# Interface mutations in a minibinder against a DUF4258 protein

The starting design is a helical minibinder of 91 residues that lays helices 4 and 5, and the loop between them, against the strands and neighbouring loops of a bacterial DUF4258 domain-containing protein.

Target: MNIIIIEHARERMRERGVAEEEVLSVLEAGEPQEAEGRRSKEATFEFLGEWQGRRYPQKKVRVIYIEEAGSTVVITVYAFYGRWETK

Starting design: SAEEIFEALKEALANGDEERIREILKNLSKEQLFEIADEVIEFFAEEGAEEVLAAAKNFFAQLQSDDDFTHSDFLHTLKDLYELYEAYLNQ

In silico complex, binder last:
């Protein structure tokens, strides 16, 4: 798998607290979903820290990408901080 | 109205009816989607679900900062928030 992360996506990663290794992990393990001409994968990670002054136990990373000439091109990412598991 | 749409979305989310959610959202403009986001935020505020409220504000802010988000991105956001709210209720 050849992965290209465009600068726009890298800016979103910095703004939203997403590491490159998380993006790569999502792309390798996630089940692809396709809608409206875009593809996505996501995974939930344990999070040991604060985001915007609030502590969250988990972070869900969603990677938006396209396939182009045998490469996976990451367009943007979302990071959703929360508590998906009770207790 | 946004309020009526939000009520329909709550029912569809509770039923796990993704196709119904998609049908409700498909003809809405981005302006209308953010009117619904406001309804969602107000709902969590009235419920006193502060952790979910903070998450909702962050989720919708991320959508607003991207100029090419889709209706499916909004749908996925609603499903994620519903899951967080259920987890909150089960604490």
């Amino acid at each position: 798998m050849n992965i290209i992360i465009i600068e726009h996506a890298r800016e979103r990663m910095r703004e939203r607290g997403v590491a490159e290794e998380e993006v790569l992990s999502v792309l390798e393990a996630g089940e692809p979903q396709e809608a409206e001409g875009r593809r996505s994968k996501e995974a939930t990670f344990e999070f040991l820290g604060e985001w915007q002054g609030r502590r969250y136990p988990q972070k869900k990373v969603r990677v938006i990408y396209i396939e182009e000439a045998g490469s996976t091109v990451v367009i943007t990412v979302y990071a959703f901080y929360g508590r998906w598991e009770t207790k | 109205s946004a309020e009526e749409i939000f009520e329909a979305l709550k029912e569809a989310l509770a039923n796990g009816d993704e196709e119904r959610i998609r049908e409700i959202l498909k003809n809405l403009s981005k302006e209308q989607l953010f009117e619904i986001a406001d309804e969602v935020i107000e709902f969590f505020a009235e419920e006193g679900a502060e952790e979910v409220l903070a998450a909702a504000k962050n989720f919708f802010a991320q959508l607003q900062s991207d100029d090419d988000f889709t209706h499916s991105d909004f749908l996925h956001t609603l499903k994620d928030l519903y899951e967080l709210y259920e987890a909150y209720l089960n604490q």

Binding has not been measured, and all structures and outcomes here are computed predictions.

The binder's Gln62, Leu63 and Asp66 gather around target Tyr78, while its Phe59 and Leu84 lie against target Trp84. Each mutant is compared with the working design, the best so far, which is initially the starting design. Mutated residues always belong to the binder.

## 1. Aspartate 66 to valine

Asp66, in the connecting loop, forms salt bridges with target Arg12 and Arg16 and a hydrogen bond with Tyr78. Valine brings a large predicted loss, and the binder cannot be placed reliably. A hydrocarbon side chain can make none of these bonds, which is the likely cause.

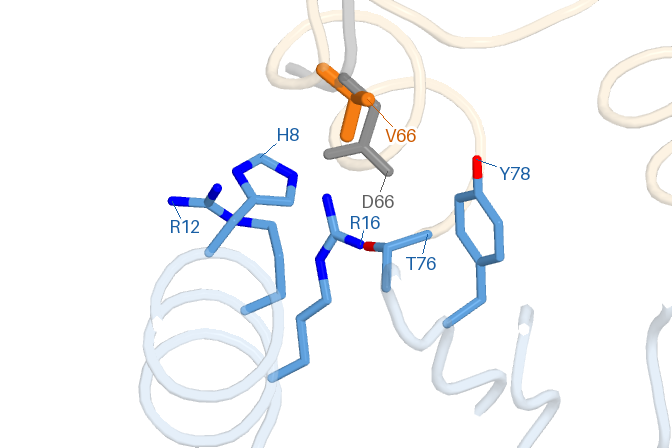
Aspartate 66 to valine, with the old side chain in gray, the new in orange, and target residues including Arg12, Arg16 and Tyr78 in blue. These views use one predicted model apiece and draw its polar contacts as dashes; the discussion ignores those that don't recur across predictions.

## 2. Aspartate 68 to tyrosine

Asp68, in the same loop, hydrogen-bonds through its backbone to target Arg38. Predicted affinity is essentially unchanged, and the mutation is not kept. The ring reaches target His8 and Ile75, and hydrogen bonds appear elsewhere, but binder Asp66 loses its bridge to target Arg12, perhaps cancelling the benefit.

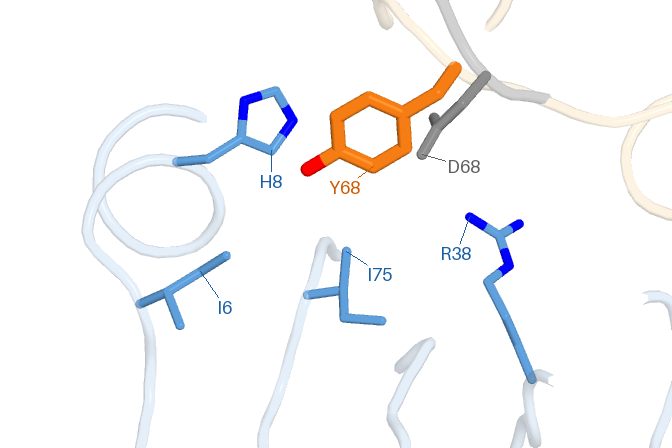
Aspartate 68 to tyrosine, with target His8, Arg38 and Ile75.

## 3. Glutamine 62 to asparagine, threonine 70 to serine, leucine 84 to glutamine

Gln62 in helix 4 contacts target Arg16 and Tyr78 and hydrogen-bonds to the Ala79 backbone. The loop's Thr70 bonds to target Glu36, and Leu84 in helix 5 covers target Gly82 through Trp84. The mutant ranks lower, and its placement is uncertain. Shorter reach or lost hydrophobic packing could be responsible.

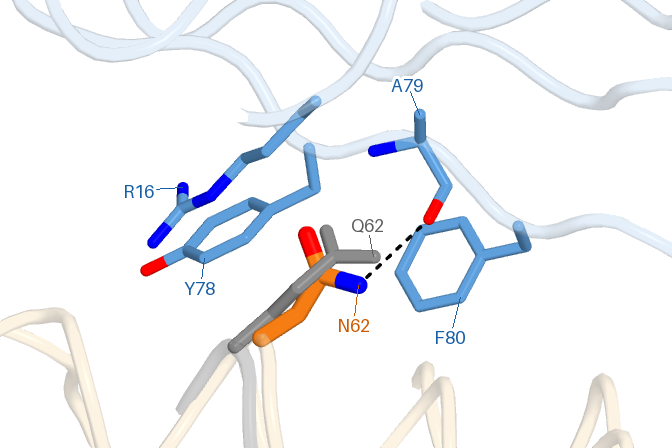
Glutamine 62 to asparagine, with target Arg16, Tyr78 and Ala79.

## 4. Glutamine 62 to tyrosine, threonine 70 to lysine, aspartate 73 to tyrosine

Gln62 and Thr70 bond to target Ala79 and Glu36 respectively, while Asp73 in helix 5 skims target Arg38, Arg62, Ile64 and Tyr78. Predicted affinity is far lower. No dependable pose emerges, possibly because the larger side chains do not fit.

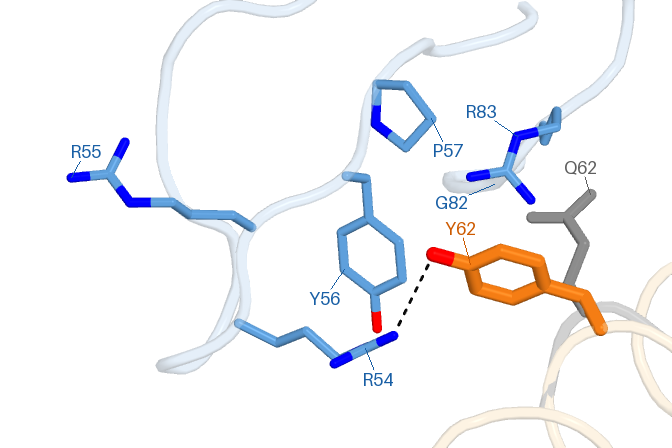
Glutamine 62 to tyrosine, with the old binder overlaid on the new pose and target Arg54, Tyr56 and Arg83 drawn.

## 5. Glutamate 51 to tryptophan, phenylalanine 69 to aspartate

Glu51 in helix 4 pairs with target Arg83, and the loop's Phe69 grazes target Tyr78. The mutations are predicted to destabilize the complex greatly. Its geometry is unresolved, so the removal of the salt bridge and the new charge in the loop both remain suspects.

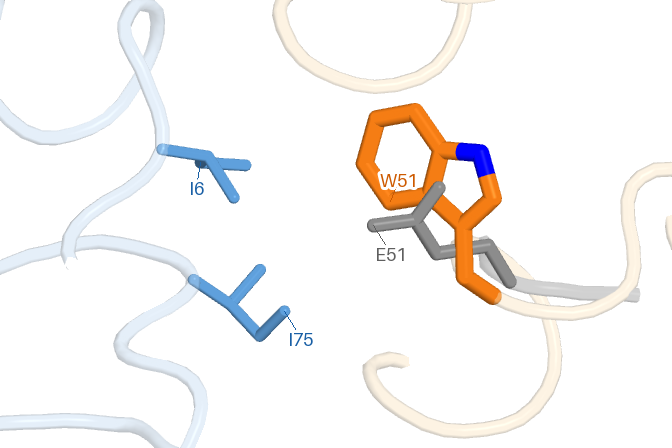
Glutamate 51 to tryptophan, with the old binder overlaid on the new pose and target Ile6 and Ile75 drawn.

## 6. Glutamate 51 to tryptophan, glutamine 62 to tryptophan

Glu51 bridges to target Arg83, and Gln62 sits among target Arg16, Tyr78 and Ala79. The modelled interaction gets much weaker, with no trustworthy pose. Every replacement of Gln62 accompanies a loss, suggesting that its length and amide matter, although none is tested alone.

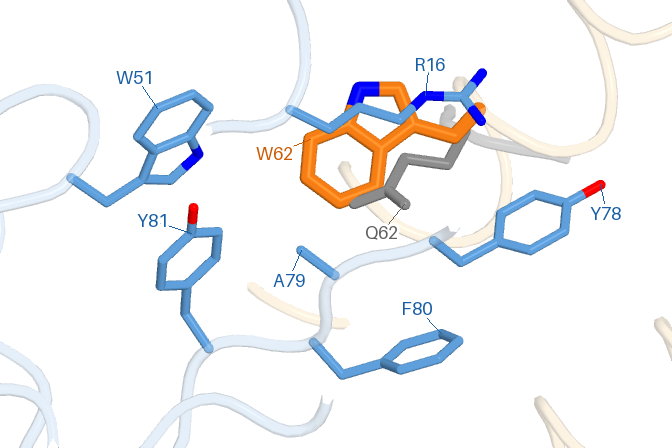
Glutamine 62 to tryptophan, with target Arg16, Trp51, Tyr78 and Ala79.

## 7. Serine 65 to alanine, histidine 76 to tyrosine

Ser65 in helix 4 hydrogen-bonds to target Arg16, and His76 in helix 5 rests on target Arg62. This mutant ranks higher and becomes the working design. Ala65 gives up the bond, but Tyr76 spans target Arg62 and Gln33, and binder Ser72 bonds to target Glu36. The larger ring or alanine's helical preference may account for the gain.

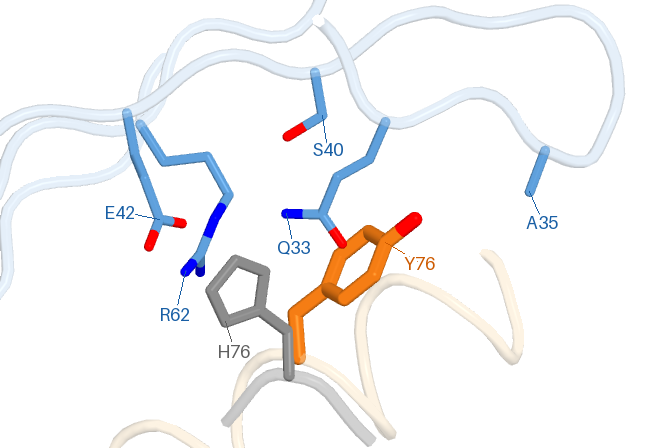
Histidine 76 to tyrosine, with target Gln33, Glu42 and Arg62.

## 8. Phenylalanine 59 to glutamine

Phe59 in helix 4 lies against target Phe80 and Trp84. Predicted affinity is higher with glutamine, which is carried forward. Gln59 retains only the Phe80 contact, and binder Asp80 loses a backbone hydrogen bond to target Trp84, so the contacts do not explain the gain.

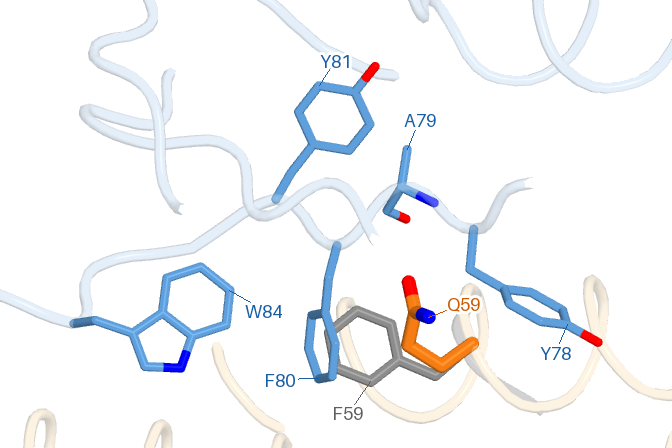
Phenylalanine 59 to glutamine, with target Ala79, Phe80 and Trp84.

## 9. Histidine 71 to arginine, leucine 84 to tyrosine

In helix 5, His71 brushes target Glu36, and Leu84 meets target Phe80 and Gly82 through Trp84. The pair yields a predicted gain and is kept. The Arg71 backbone bonds to target Glu36, while Tyr84 keeps leucine's partners except Trp84. Binder Asp80 loses a salt bridge to target Arg62 but regains its bond to Trp84, and binder Gln91 bonds to target Arg83. These added hydrogen bonds plausibly help.

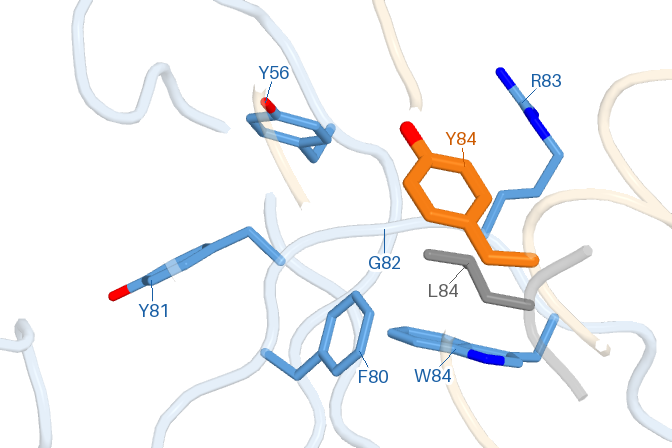
Leucine 84 to tyrosine, with target Phe80, Gly82, Arg83 and Trp84.

## 10. Alanine 54 to glutamate, asparagine 58 to glutamine

In helix 4, Ala54 sits against target Arg54, and Asn58 lightly contacts target Trp51, Gln52, Ala79 and Tyr81. The modelled interaction gets weaker. Gln58 bonds to target Gln52, but Glu54 forms no salt bridge with target Arg54 and hardly meets it. That lost packing may contribute, as may a broken bond between binder Thr70 and target Glu36.

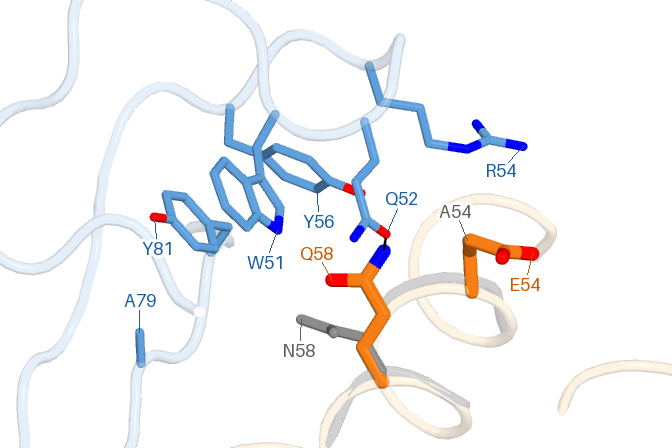
Alanine 54 to glutamate and asparagine 58 to glutamine, with target Trp51, Gln52 and Arg54.

## 11. Glutamate 51 to glutamine, glutamine 91 to lysine

Glu51 now only grazes target Arg54 and Tyr56, and the terminal Gln91 bonds to target Arg83. The mutant ranks about level and is set aside. Gln51 settles against both neighbours and hydrogen-bonds to target Arg54 and the Arg55 backbone, whereas Lys91 loses its bond. The effects may offset each other.

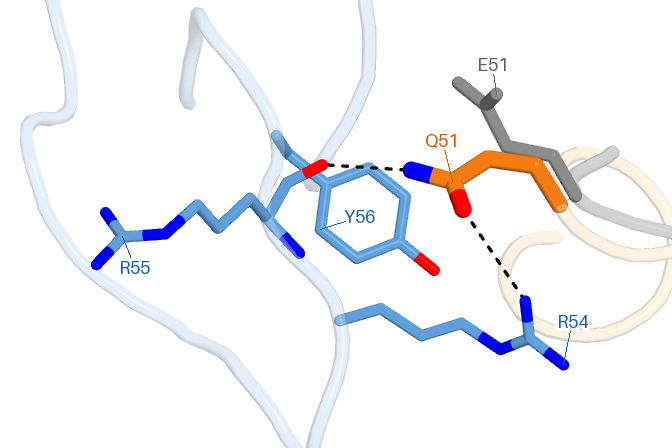
Glutamate 51 to glutamine, with target Arg54, Arg55 and Tyr56.

## 12. Leucine 63 to methionine, serine 72 to asparagine

Leu63 in helix 4 leans on target Tyr78, and Ser72 in helix 5 skims target Ala35 and Glu36. The result is a predicted loss. Met63 still meets target Tyr78 and Asn72 presses against target Ala35, but binder Thr70 loses its bond to target Glu36. Methionine's flexibility or asparagine's poor helical preference could be the cost.

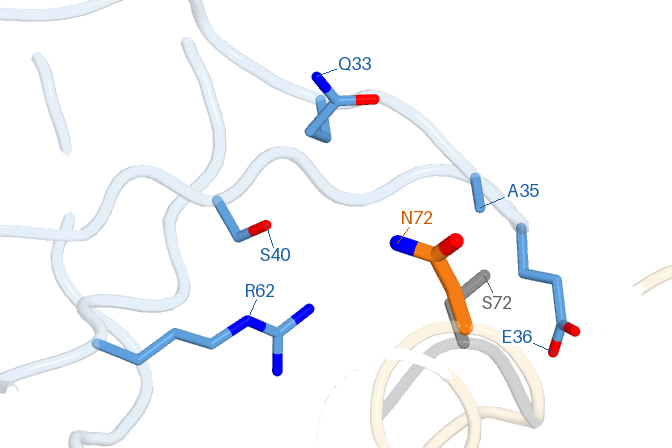
Serine 72 to asparagine, with target Ala35, Glu36 and Arg62.

## 13. Asparagine 58 to valine, leucine 81 to tyrosine

Asn58 makes marginal contacts around target Trp51 and Gln52, and Leu81 in helix 5 rests on target Phe80. The mutant ranks far lower. Val58 remains marginal, while the new tyrosine adds contact with target Trp84 and a hydrogen bond to the target backbone. However, binder Gln62 loses its packing with target Tyr78, and binder Tyr76 with target Gln33 and Arg62. The added bulk may shift the helices.

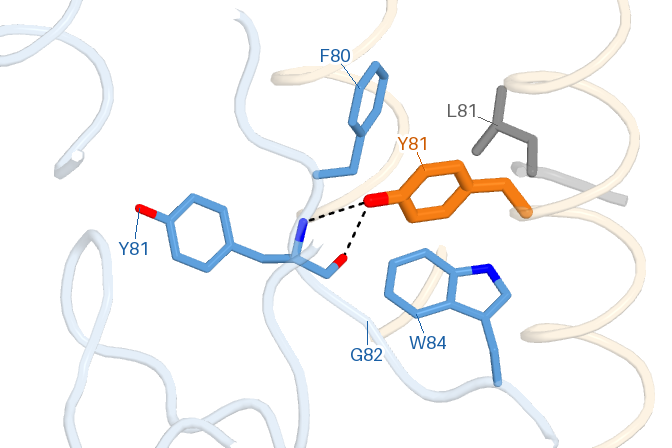
Leucine 81 to tyrosine, with target Phe80, Tyr81 and Trp84.

## 14. Aspartate 80 to histidine

Asp80 in helix 5 pairs with target Lys60 and contacts Phe80 and Trp84, but lies near the target's like-charged Glu42. Predicted affinity stays about the same, and the working design stands. His80 hydrogen-bonds to target Glu42 and lies against all four residues. Relief of repulsion is perhaps balanced by losing the salt bridge and binder Thr70's bond to target Glu36.

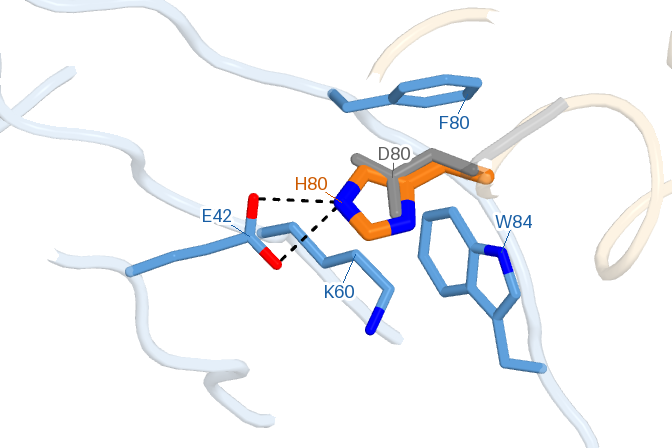
Aspartate 80 to histidine, with target Glu42, Lys60, Phe80 and Trp84.

## 15. Phenylalanine 69 to valine, arginine 71 to glutamine, aspartate 80 to histidine

Phe69 grazes target Tyr78, the Arg71 backbone bonds to target Glu36, and Asp80 sits by target Glu42 and Lys60. Together the mutations are predicted to stabilize the complex, and all are adopted. His80 repeats its contacts from mutant 14, while Val69 and Gln71 scarcely reach the target. Since histidine alone is neutral, the gain seems to need at least one companion mutation, perhaps acting on the loop's shape.

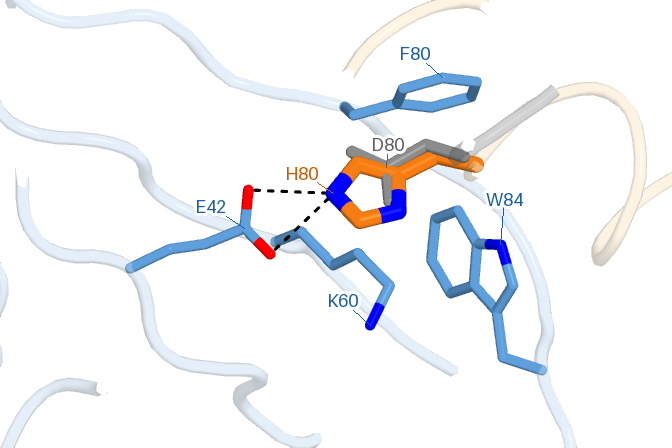
Aspartate 80 to histidine in mutant 15, with target Glu42, Lys60, Phe80 and Trp84.

## 16. Aspartate 66 to phenylalanine, histidine 80 to glutamate

Asp66 now bridges to target Arg38 and bonds to Tyr78, and His80 bonds to target Glu42. A large predicted loss follows, leaving the pose undetermined. Removing the loop's carboxylate, as in mutant 1, probably hurts, and returning an acid beside target Glu42 may add to the cost.

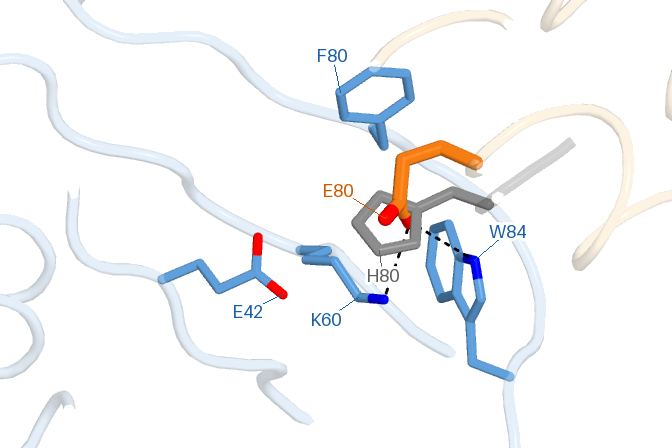
Histidine 80 to glutamate, with target Glu42, Lys60, Phe80 and Trp84.

## The final design and the target's preferences

Mutant 15 is the best overall, ranking far higher than the start, with a confidently predicted interface. It carries the new residues Gln59, Ala65, Val69, Gln71, Tyr76, His80 and Tyr84.

Final design: SAEEIFEALKEALANGDEERIREILKNLSKEQLFEIADEVIEFFAEEGAEEVLAAAKNQFAQLQADDDVTQSDFLYTLKHLYEYYEAYLNQ

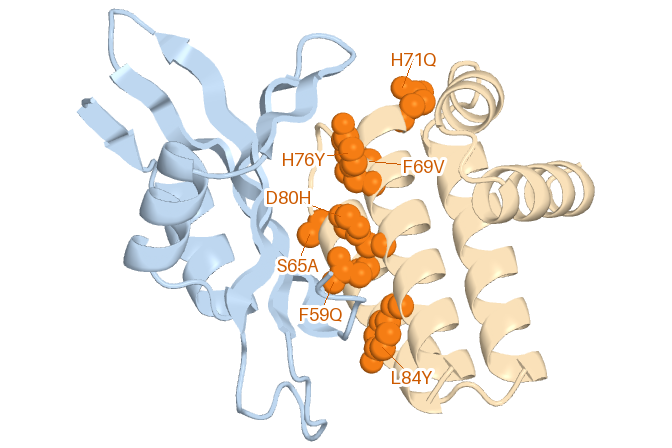
The final complex, with the target in pale blue, the binder in pale orange and side chains that differ from the start as orange spheres.

The predictions favor acids facing the target's arginines: binder Asp66 engages target Arg38 and Tyr78, and binder Asp73 pairs with target Arg38 and Arg62. On helix 4 they favor glutamines at 59 and 62, whose amides bond to the target's Ala79 backbone, and leucine at 63 against target Tyr78.

On helix 5, the favored combinations include tyrosine at 76 against target Gln33 and Arg62, histidine at 80 by target Glu42 and Lys60, and tyrosine at 84 along target Gly82 through Trp84, though none is shown to help alone.

The predictions argue most directly against a hydrophobic residue at binder position 66. On evidence from combined mutations, they also disfavor replacing Gln62 or introducing a large aromatic residue at 51 or 81.